# Shaping a nanobody against MadC

The target was the malonyl-S-ACP:biotin-protein carboxyltransferase MadC from *Malonomonas rubra*.

Target sequence: AKWTELQDKSFLEATARERAVGIVDEGTFTEFCGPFDKIYSPHLPLMGEAIEYDDGLVAGVGKIGKKPIFVISQEGRFIGGSIGEVSGAKMVKTIQLASDLYEEMVSEKPDLPEEMRPAVVISFETGGVRLHEANAGLLAHAEVMDQIQNCRGRVPIISLIGSRVGCFGGMGFVAAATDVIIMSQFGRLGLTGPEVIEQEMGKDEFDASDRALVYRTTGGKHKYIIGDCNYLAADSIRSFRETTTAVLQKPMEEIETFRRIGSMEKIKEQIELVKLSVSLKPKDSMDVWAHAGNENPESLINMTLDEFLAQAKRLKA

Starting nanobody, numbered sequentially along the chain: EVQLVESGGGVVQPGRSLRLSCAASGFEFSSYAMHWVRQAPGKGLEWIGYIPHSGRTEYNPSLKSLVTISRDDSTNTLYLQMNSLRAEDTAIYYCAKGTPLFEWMTKGRAMDYWGKGTLVTVSS

Modelled complex:
Amino acid sequence: AKWTELQDKSFLEATARERAVGIVDEGTFTEFCGPFDKIYSPHLPLMGEAIEYDDGLVAGVGKIGKKPIFVISQEGRFIGGSIGEVSGAKMVKTIQLASDLYEEMVSEKPDLPEEMRPAVVISFETGGVRLHEANAGLLAHAEVMDQIQNCRGRVPIISLIGSRVGCFGGMGFVAAATDVIIMSQFGRLGLTGPEVIEQEMGKDEFDASDRALVYRTTGGKHKYIIGDCNYLAADSIRSFRETTTAVLQKPMEEIETFRRIGSMEKIKEQIELVKLSVSLKPKDSMDVWAHAGNENPESLINMTLDEFLAQAKRLKA
Amino acid sequence: EVQLVESGGGVVQPGRSLRLSCAASGFEFSSYAMHWVRQAPGKGLEWIGYIPHSGRTEYNPSLKSLVTISRDDSTNTLYLQMNSLRAEDTAIYYCAKGTPLFEWMTKGRAMDYWGKGTLVTVSS
Repeated sequence: AKWTELQDKSFLEATARERAVGIVDEGTFTEFCGPFDKIYSPHLPLMGEAIEYDDGLVAGVGKIGKKPIFVISQEGRFIGGSIGEVSGAKMVKTIQLASDLYEEMVSEKPDLPEEMRPAVVISFETGGVRLHEANAGLLAHAEVMDQIQNCRGRVPIISLIGSRVGCFGGMGFVAAATDVIIMSQFGRLGLTGPEVIEQEMGKDEFDASDRALVYRTTGGKHKYIIGDCNYLAADSIRSFRETTTAVLQKPMEEIETFRRIGSMEKIKEQIELVKLSVSLKPKDSMDVWAHAGNENPESLINMTLDEFLAQAKRLKA
Repeated sequence: EVQLVESGGGVVQPGRSLRLSCAASGFEFSSYAMHWVRQAPGKGLEWIGYIPHSGRTEYNPSLKSLVTISRDDSTNTLYLQMNSLRAEDTAIYYCAKGTPLFEWMTKGRAMDYWGKGTLVTVSS
């Protein structure tokens, strides 16, 4: 399909590759180590020998305007989007390349214009760690967190959550560590903070009992109201692209203020929001929405995005 | 404009060591990866390795134990240290400037400028 037709495609229904190509400017996406790189990818010296094969994760670079955009897009149709050794390495190295590019650019031009600053966009679609590669998957989570930390203050990292599988397991913490989280109302994000940590210490991300708890607290409208995500987008590639573009036009200093995890003060704020959400003992999200000041919380369910953003009151920390 | 001048080649006995230099000018040396490549008589080009702007130097696995690449950004000089030289190390040795990283990622071309090379002959 043409890039322009892709813009109207449902983000929920799109493939990982369609999301990646559609987020960046038309014709600018170059995929690293794709599924058809059977013998040798020209990117292998940059990505490492272990990333020789595709593993259900689309990685590449494109542009939005003058800004290089590194895209990581998980494919839930591939083993539930689970993270393994190759996909983990792809993710880690793609983030590393973004910081490497930033360092090269500022070395050439110390006063690098904000419009040229590289960024990372991660479109999550995962239930978590791949069972048969669990040790490699867990190591990959730690390495991704290290690379996110390495980018702080230099390369903004934007999380997109609107895919069918959602963002669960250890990747929920990864998303929380990025600078900005954009969700659609159909996006699902696992609990972040102490509750999620305790629930995942002894369980597989596909455990149905944890799933029921997570569904009651995971949706995009709910996450927006409680402040777990920064922006809400419509369910289209266009809406995610436009929201991403708008965020990335902000100076890095402003983008850093959106980060959910990055200082003791922000961590305390998130803990208090989680405590408040739990202390209300809600039967569903509408009880929390009412507490945030929404007089008719049931009406928010069926609102269009524009109506929701104009009317919904967010929980204050 | 961009100039890369290799030196330090010559005839050397097997088992000995040799250090090659590459003087760079016409670009911001410290901002780019630099590569060494060699071509033995009658053979194709063989990538030896590269040293990035920042991060870890990488080598052709078949040569890793025999060579060391280093750089001195204050003098715009790239070095290749070769040890325990063998007759099969006889080759023309080229230094090459790394393509800007974005272009490498999007176009697949790793090296954009090459020196004229310096001949190393390993002969008893």

All structures and binding effects here are a prediction model's educated guesses, not measurements.

## CDR1 and CDR2 along a target helix

The first mutant, E28H+H53V, was predicted to bind MadC worse than the starting design. In the binder's CDR1, Glu28 had grazed target Glu108, and His28 only brushed target Ser107. In CDR2, His53 had rested against target Glu103, while Val53 lay against both Glu103 and Glu104 in a shifted pose. A greasy valine may be a poor neighbor for two carboxylates, but neither swap was tested alone. Both were dropped.

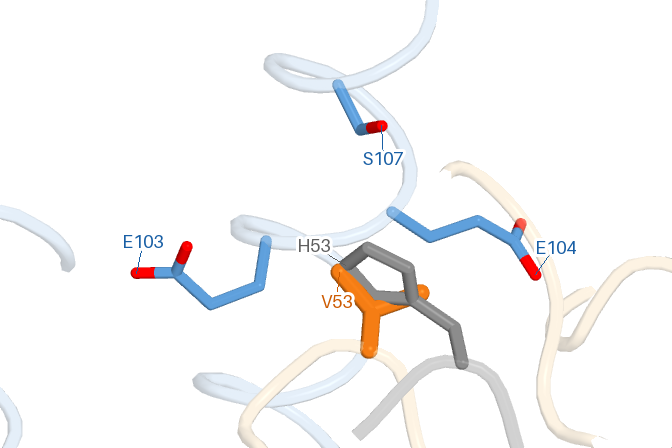
H53V beside target Glu103, Glu104 and Ser107, with the old side chain in gray, the new one in orange and target residues in blue. Here and below, any dashes link polar atoms that lie close in one sampled model; the text counts only contacts that most of the models share.

Introducing E28R+A33Y raised predicted binding over the starting design. The binder's Arg28 formed a hydrogen bond to the backbone of target Ser107. Also in CDR1, Ala33 had lacked a steady partner, whereas Tyr33 leaned on target Asp100 and hydrogen-bonded to it. The pose shifted, adding a salt bridge from binder Glu58 to target Lys93 and bringing binder Leu101 against target Leu97.

Trading a negative charge for a positive one plausibly suited this acidic helix, and tyrosine offered reach that alanine lacked. The pair shared the credit, and this became the best design so far.

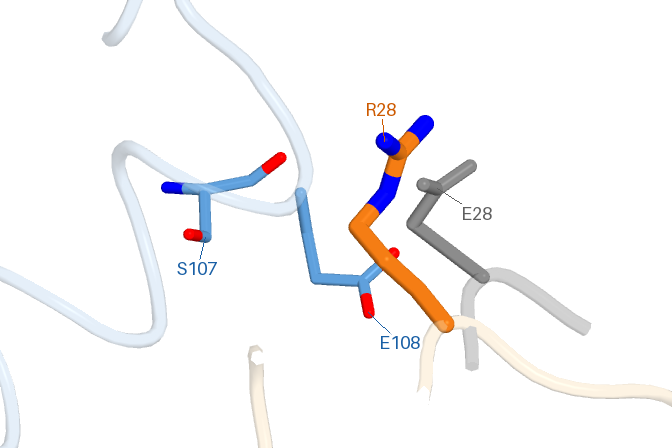
E28R beside target Ser107 and Glu108.

## CDR3, the hydrophobic patch and support from CDR2

P100A appeared to impair modelled binding severely relative to the best design so far. The binder's Pro100 had only skimmed target Glu104, yet with alanine there the model could not place the nanobody reliably. So small a contact does not explain the loss. Proline restricts the backbone, and it may have held CDR3 in shape.

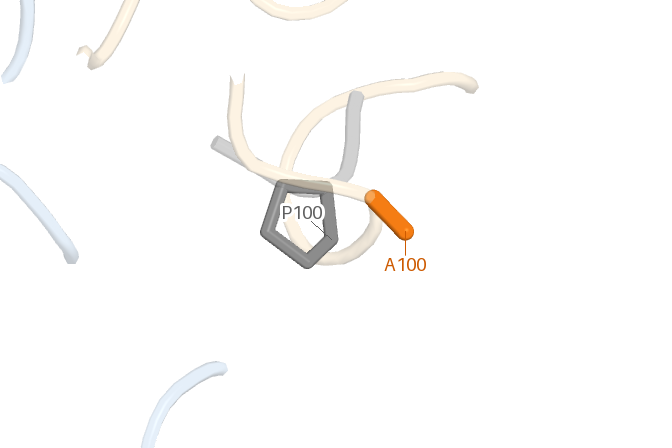
P100A, with the previous binder laid onto the new pose.

Under P100H+M105F, predicted affinity went down sharply, again without a dependable pose. The binder's Met105 had nestled against target Phe32, Phe70 and Leu97, with a backbone hydrogen bond to target His43. A rigid phenylalanine might fit that patch poorly, but replacing binder Pro100 had already been enough to cause such a drop. Neither swap was kept.

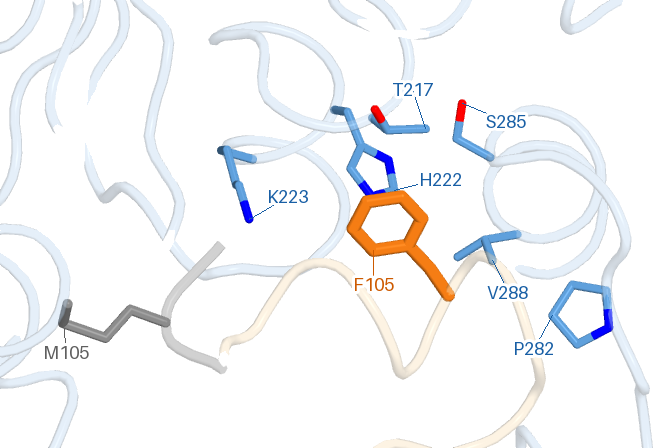
M105F, with the previous binder laid onto the new pose, near target Thr217, His222 and Lys223.

For P52Y+F102Y+M105L, the model's call was that binding was up. The binder's Pro52 had hardly reached target Asp100. Tyr52 pressed against it, hydrogen-bonded to its backbone and also bonded to target Glu103. In CDR3, Tyr102 kept the target partners of Phe102: Val61, Lys63, Pro68 and Leu101. Binder Leu105 retained target Phe32, Phe70 and the backbone bond to His43, while exchanging Leu97 for Leu46.

Nearby, binder His53 switched from packing against target Glu103 to hydrogen bonding with it, and binder Arg56 gained a bond to target Gln96. The richer polar network around CDR2 was a plausible source of the gain, though no swap was isolated. All three were carried forward.

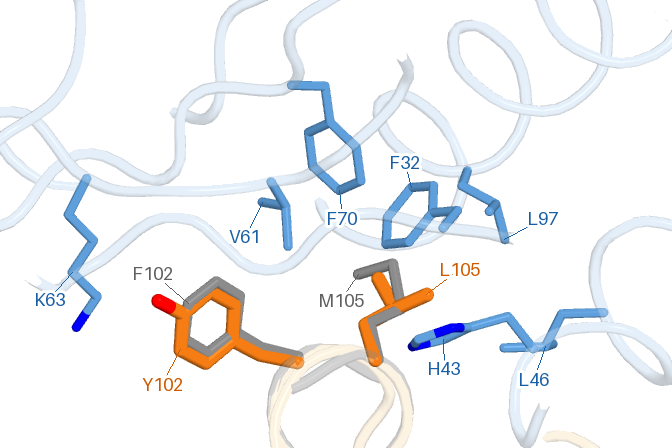
M105L and F102Y among target Phe32, His43, Leu46, Val61, Lys63, Phe70 and Leu97.

Against MadC, the L105M+G108F mutant was predicted to perform far worse than the best design so far. The binder's Leu105 had occupied the hydrophobic patch and its Gly108 had just touched target Pro42, but the mutant had no trustworthy placement. Since methionine had served at position 105 earlier, suspicion fell more on G108F. A large ring could crowd the interface or disturb a turn that needs glycine.

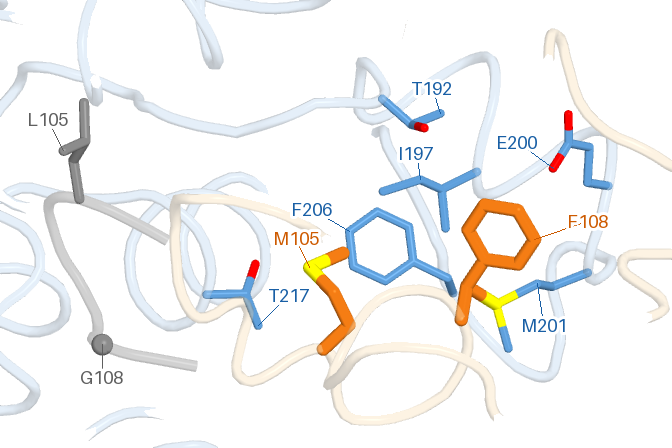
L105M and G108F, with the previous binder laid onto the new pose, near target Ile197, Met201 and Phe206.

Introducing W104S left predicted binding about intact. The binder's Trp104 had lain against target Leu46, and Ser104 instead hydrogen-bonded to target His43. Elsewhere, binder Tyr33, His35 and Trp47 picked up contacts with target His43, Pro42 and Tyr40, respectively. Binder Arg56 lost its bond to target Gln96 but also escaped the like charge of target Lys93. These changes may have balanced out, and the swap was not adopted.

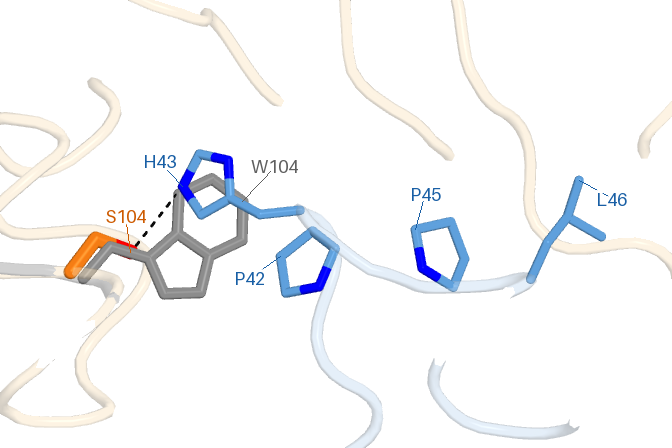
W104S beside target Pro42, His43, Pro45 and Leu46.

Y52P+L101F+L105M appeared to weaken computed binding greatly, leaving no credible pose. Two swaps restored earlier residues, giving up binder Tyr52 and its hydrogen bonds along the way. The third altered binder Leu101, which had sat among target Leu46, Leu97, Asp100 and Leu101 and made a backbone hydrogen bond to Glu104. That space may be too tight for phenylalanine, although the combination could not prove it.

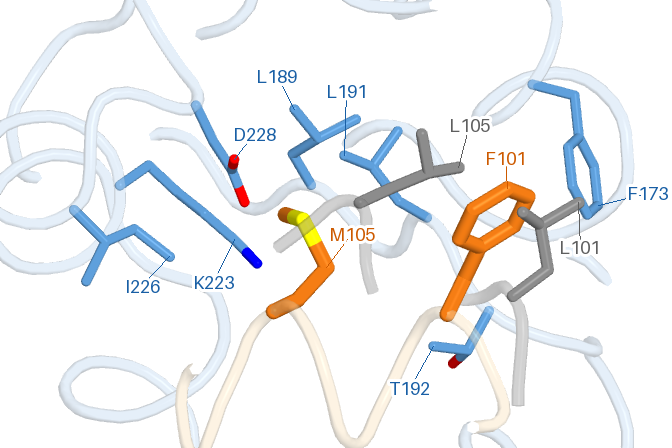
L105M and L101F, with the previous binder laid onto the new pose, near target Phe173, Leu189 and Leu191.

Under Y50D+Y52P+L105M, expected affinity fell steeply, and the nanobody's position was again uncertain. The same two reversions came with the loss of binder Tyr50, which had covered target Pro45 and Leu46 and hydrogen-bonded to the Pro45 backbone. A short, charged aspartate would probably serve that nonpolar surface badly. The shared reversions could also have contributed to both this drop and the previous one. The best design so far stayed unchanged.

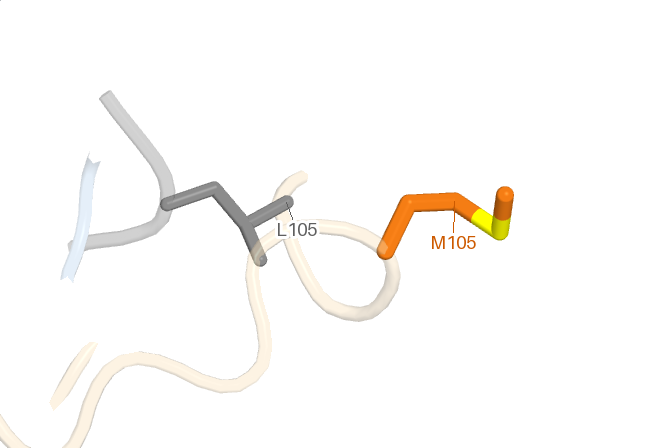
L105M, with the previous binder laid onto the new pose.

## CDR3 beside target Leu46

The prediction for W104F was that binding stayed roughly flat. The binder's Trp104 had touched target Leu46, while Phe104 found no lasting partner. As with serine, losing the tryptophan contact seemed to cost little. The swap was not kept.

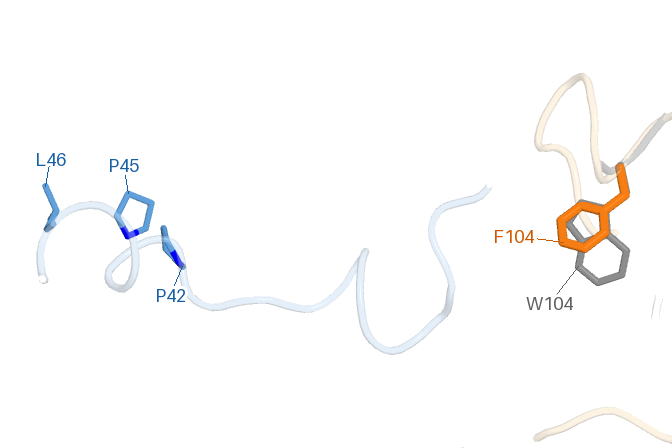
W104F beside target Pro42, Pro45 and Leu46.

Against MadC, the W104A mutant was predicted to perform slightly better than the best design so far, and it took over that role. The binder's Ala104 only grazed target Leu46, where tryptophan had packed, so the contacts did not explain the small gain. Together with the serine and phenylalanine results, it suggested that this position did not need bulk.

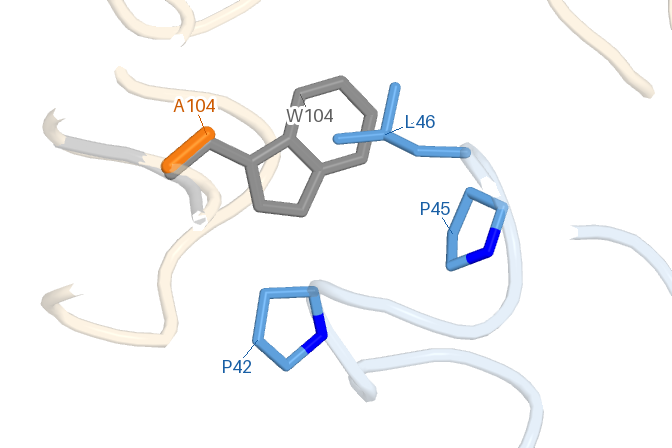
W104A beside target Pro42, Pro45 and Leu46.

## Charged and nonpolar contacts across the loops

Introducing R28Y lowered predicted binding. By this stage, binder Arg28 both lay against target Glu108 and formed a salt bridge with it. Tyr28 kept the packing but could not pair charges. The pose shifted toward target Tyr40, and binder Ser31 lost its hydrogen bond to Glu108 while binder Tyr32 lost its packing there. The salt bridge may have helped anchor CDR1, and arginine stayed.

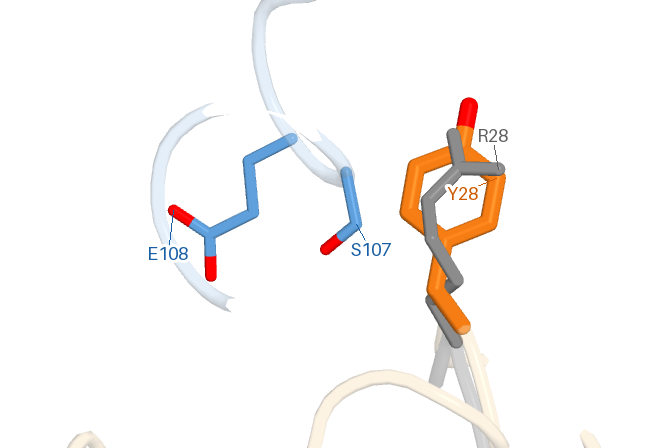
R28Y beside target Ser107 and Glu108.

L101D+Y102E appeared to damage modelled binding badly. The binder's Leu101 had been tucked among target leucines, and its Tyr102 had lain across target Val61, Lys63, Pro68 and Leu101. With two acids in their place, no reliable pose emerged, and the pair was discarded. Burying carboxylates on a largely nonpolar surface is costly, and target Asp100 and Glu104 probably added repulsion.

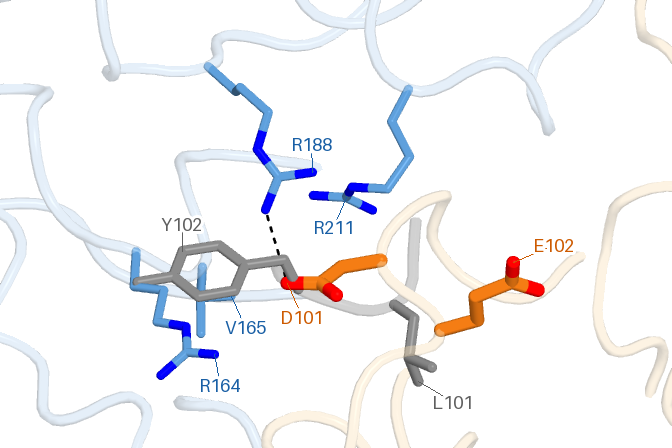
L101D and Y102E, with the previous binder laid onto the new pose, near target Arg164, Val165, Arg188 and Arg211.

Under Y33V+E58W, computed affinity dropped far below that of the best design so far. The binder's Tyr33 had contacted target Leu46 and hydrogen-bonded to Asp100, whereas Val33 met target Pro42 in a shifted pose. Binder Trp58 lay against target Leu46 and Lys93, without the salt bridge that Glu58 had made to the lysine.

Binder Trp47 and Tyr50 also lost their packing against target Pro45, and binder Tyr52 lost its bond to the Asp100 backbone. New contacts around target Tyr40 and Pro42 apparently could not replace those anchors. Neither swap could be blamed alone, and neither was kept.

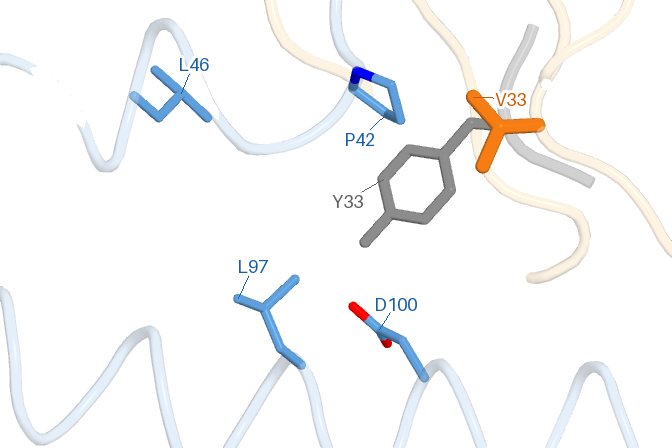
Y33V with target Pro42, Leu46, Leu97 and Asp100.

## The whole interface

The best design overall carried E28R+A33Y+P52Y+F102Y+W104A+M105L. It was predicted to bind far better than the starting nanobody, with a confidently modelled interface.

Final sequence: EVQLVESGGGVVQPGRSLRLSCAASGFRFSSYYMHWVRQAPGKGLEWIGYIYHSGRTEYNPSLKSLVTISRDDSTNTLYLQMNSLRAEDTAIYYCAKGTPLYEALTKGRAMDYWGKGTLVTVSS

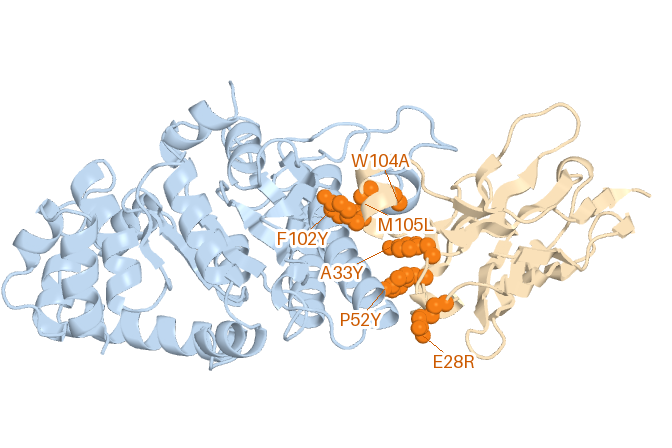
The final complex, with MadC in pale blue, the nanobody in pale orange and side chains that differ from the start as orange spheres.

The predictions favored a hydrophobic center in the binder's CDR3: leucine at 101 among the target's leucines, an aromatic ring at 102 over target Val61 and Pro68, and leucine at 105 against target Phe32 and Phe70. Methionine also fitted at 105 in the earlier designs. Binder Trp47 and Tyr50 added aromatic cover for target Pro45, while a small alanine was enough at binder position 104.

Around that center, the favored designs matched the target's polar helix. They had binder tyrosines at 33 and 52 to bond with target Asp100 and Glu103, and binder Arg28, Ser31 and Tyr32 to engage target Glu108. Binder Arg56 and Glu58 paired with target Asp100 and Lys93, respectively.

The predictions argued most directly against replacing binder Pro100 or trading Arg28 for tyrosine. On the less certain evidence of combined swaps, they also disfavored acids at binder positions 50, 101 and 102, phenylalanine at 101 or 108, and giving up the polar contacts of Tyr33 and Glu58.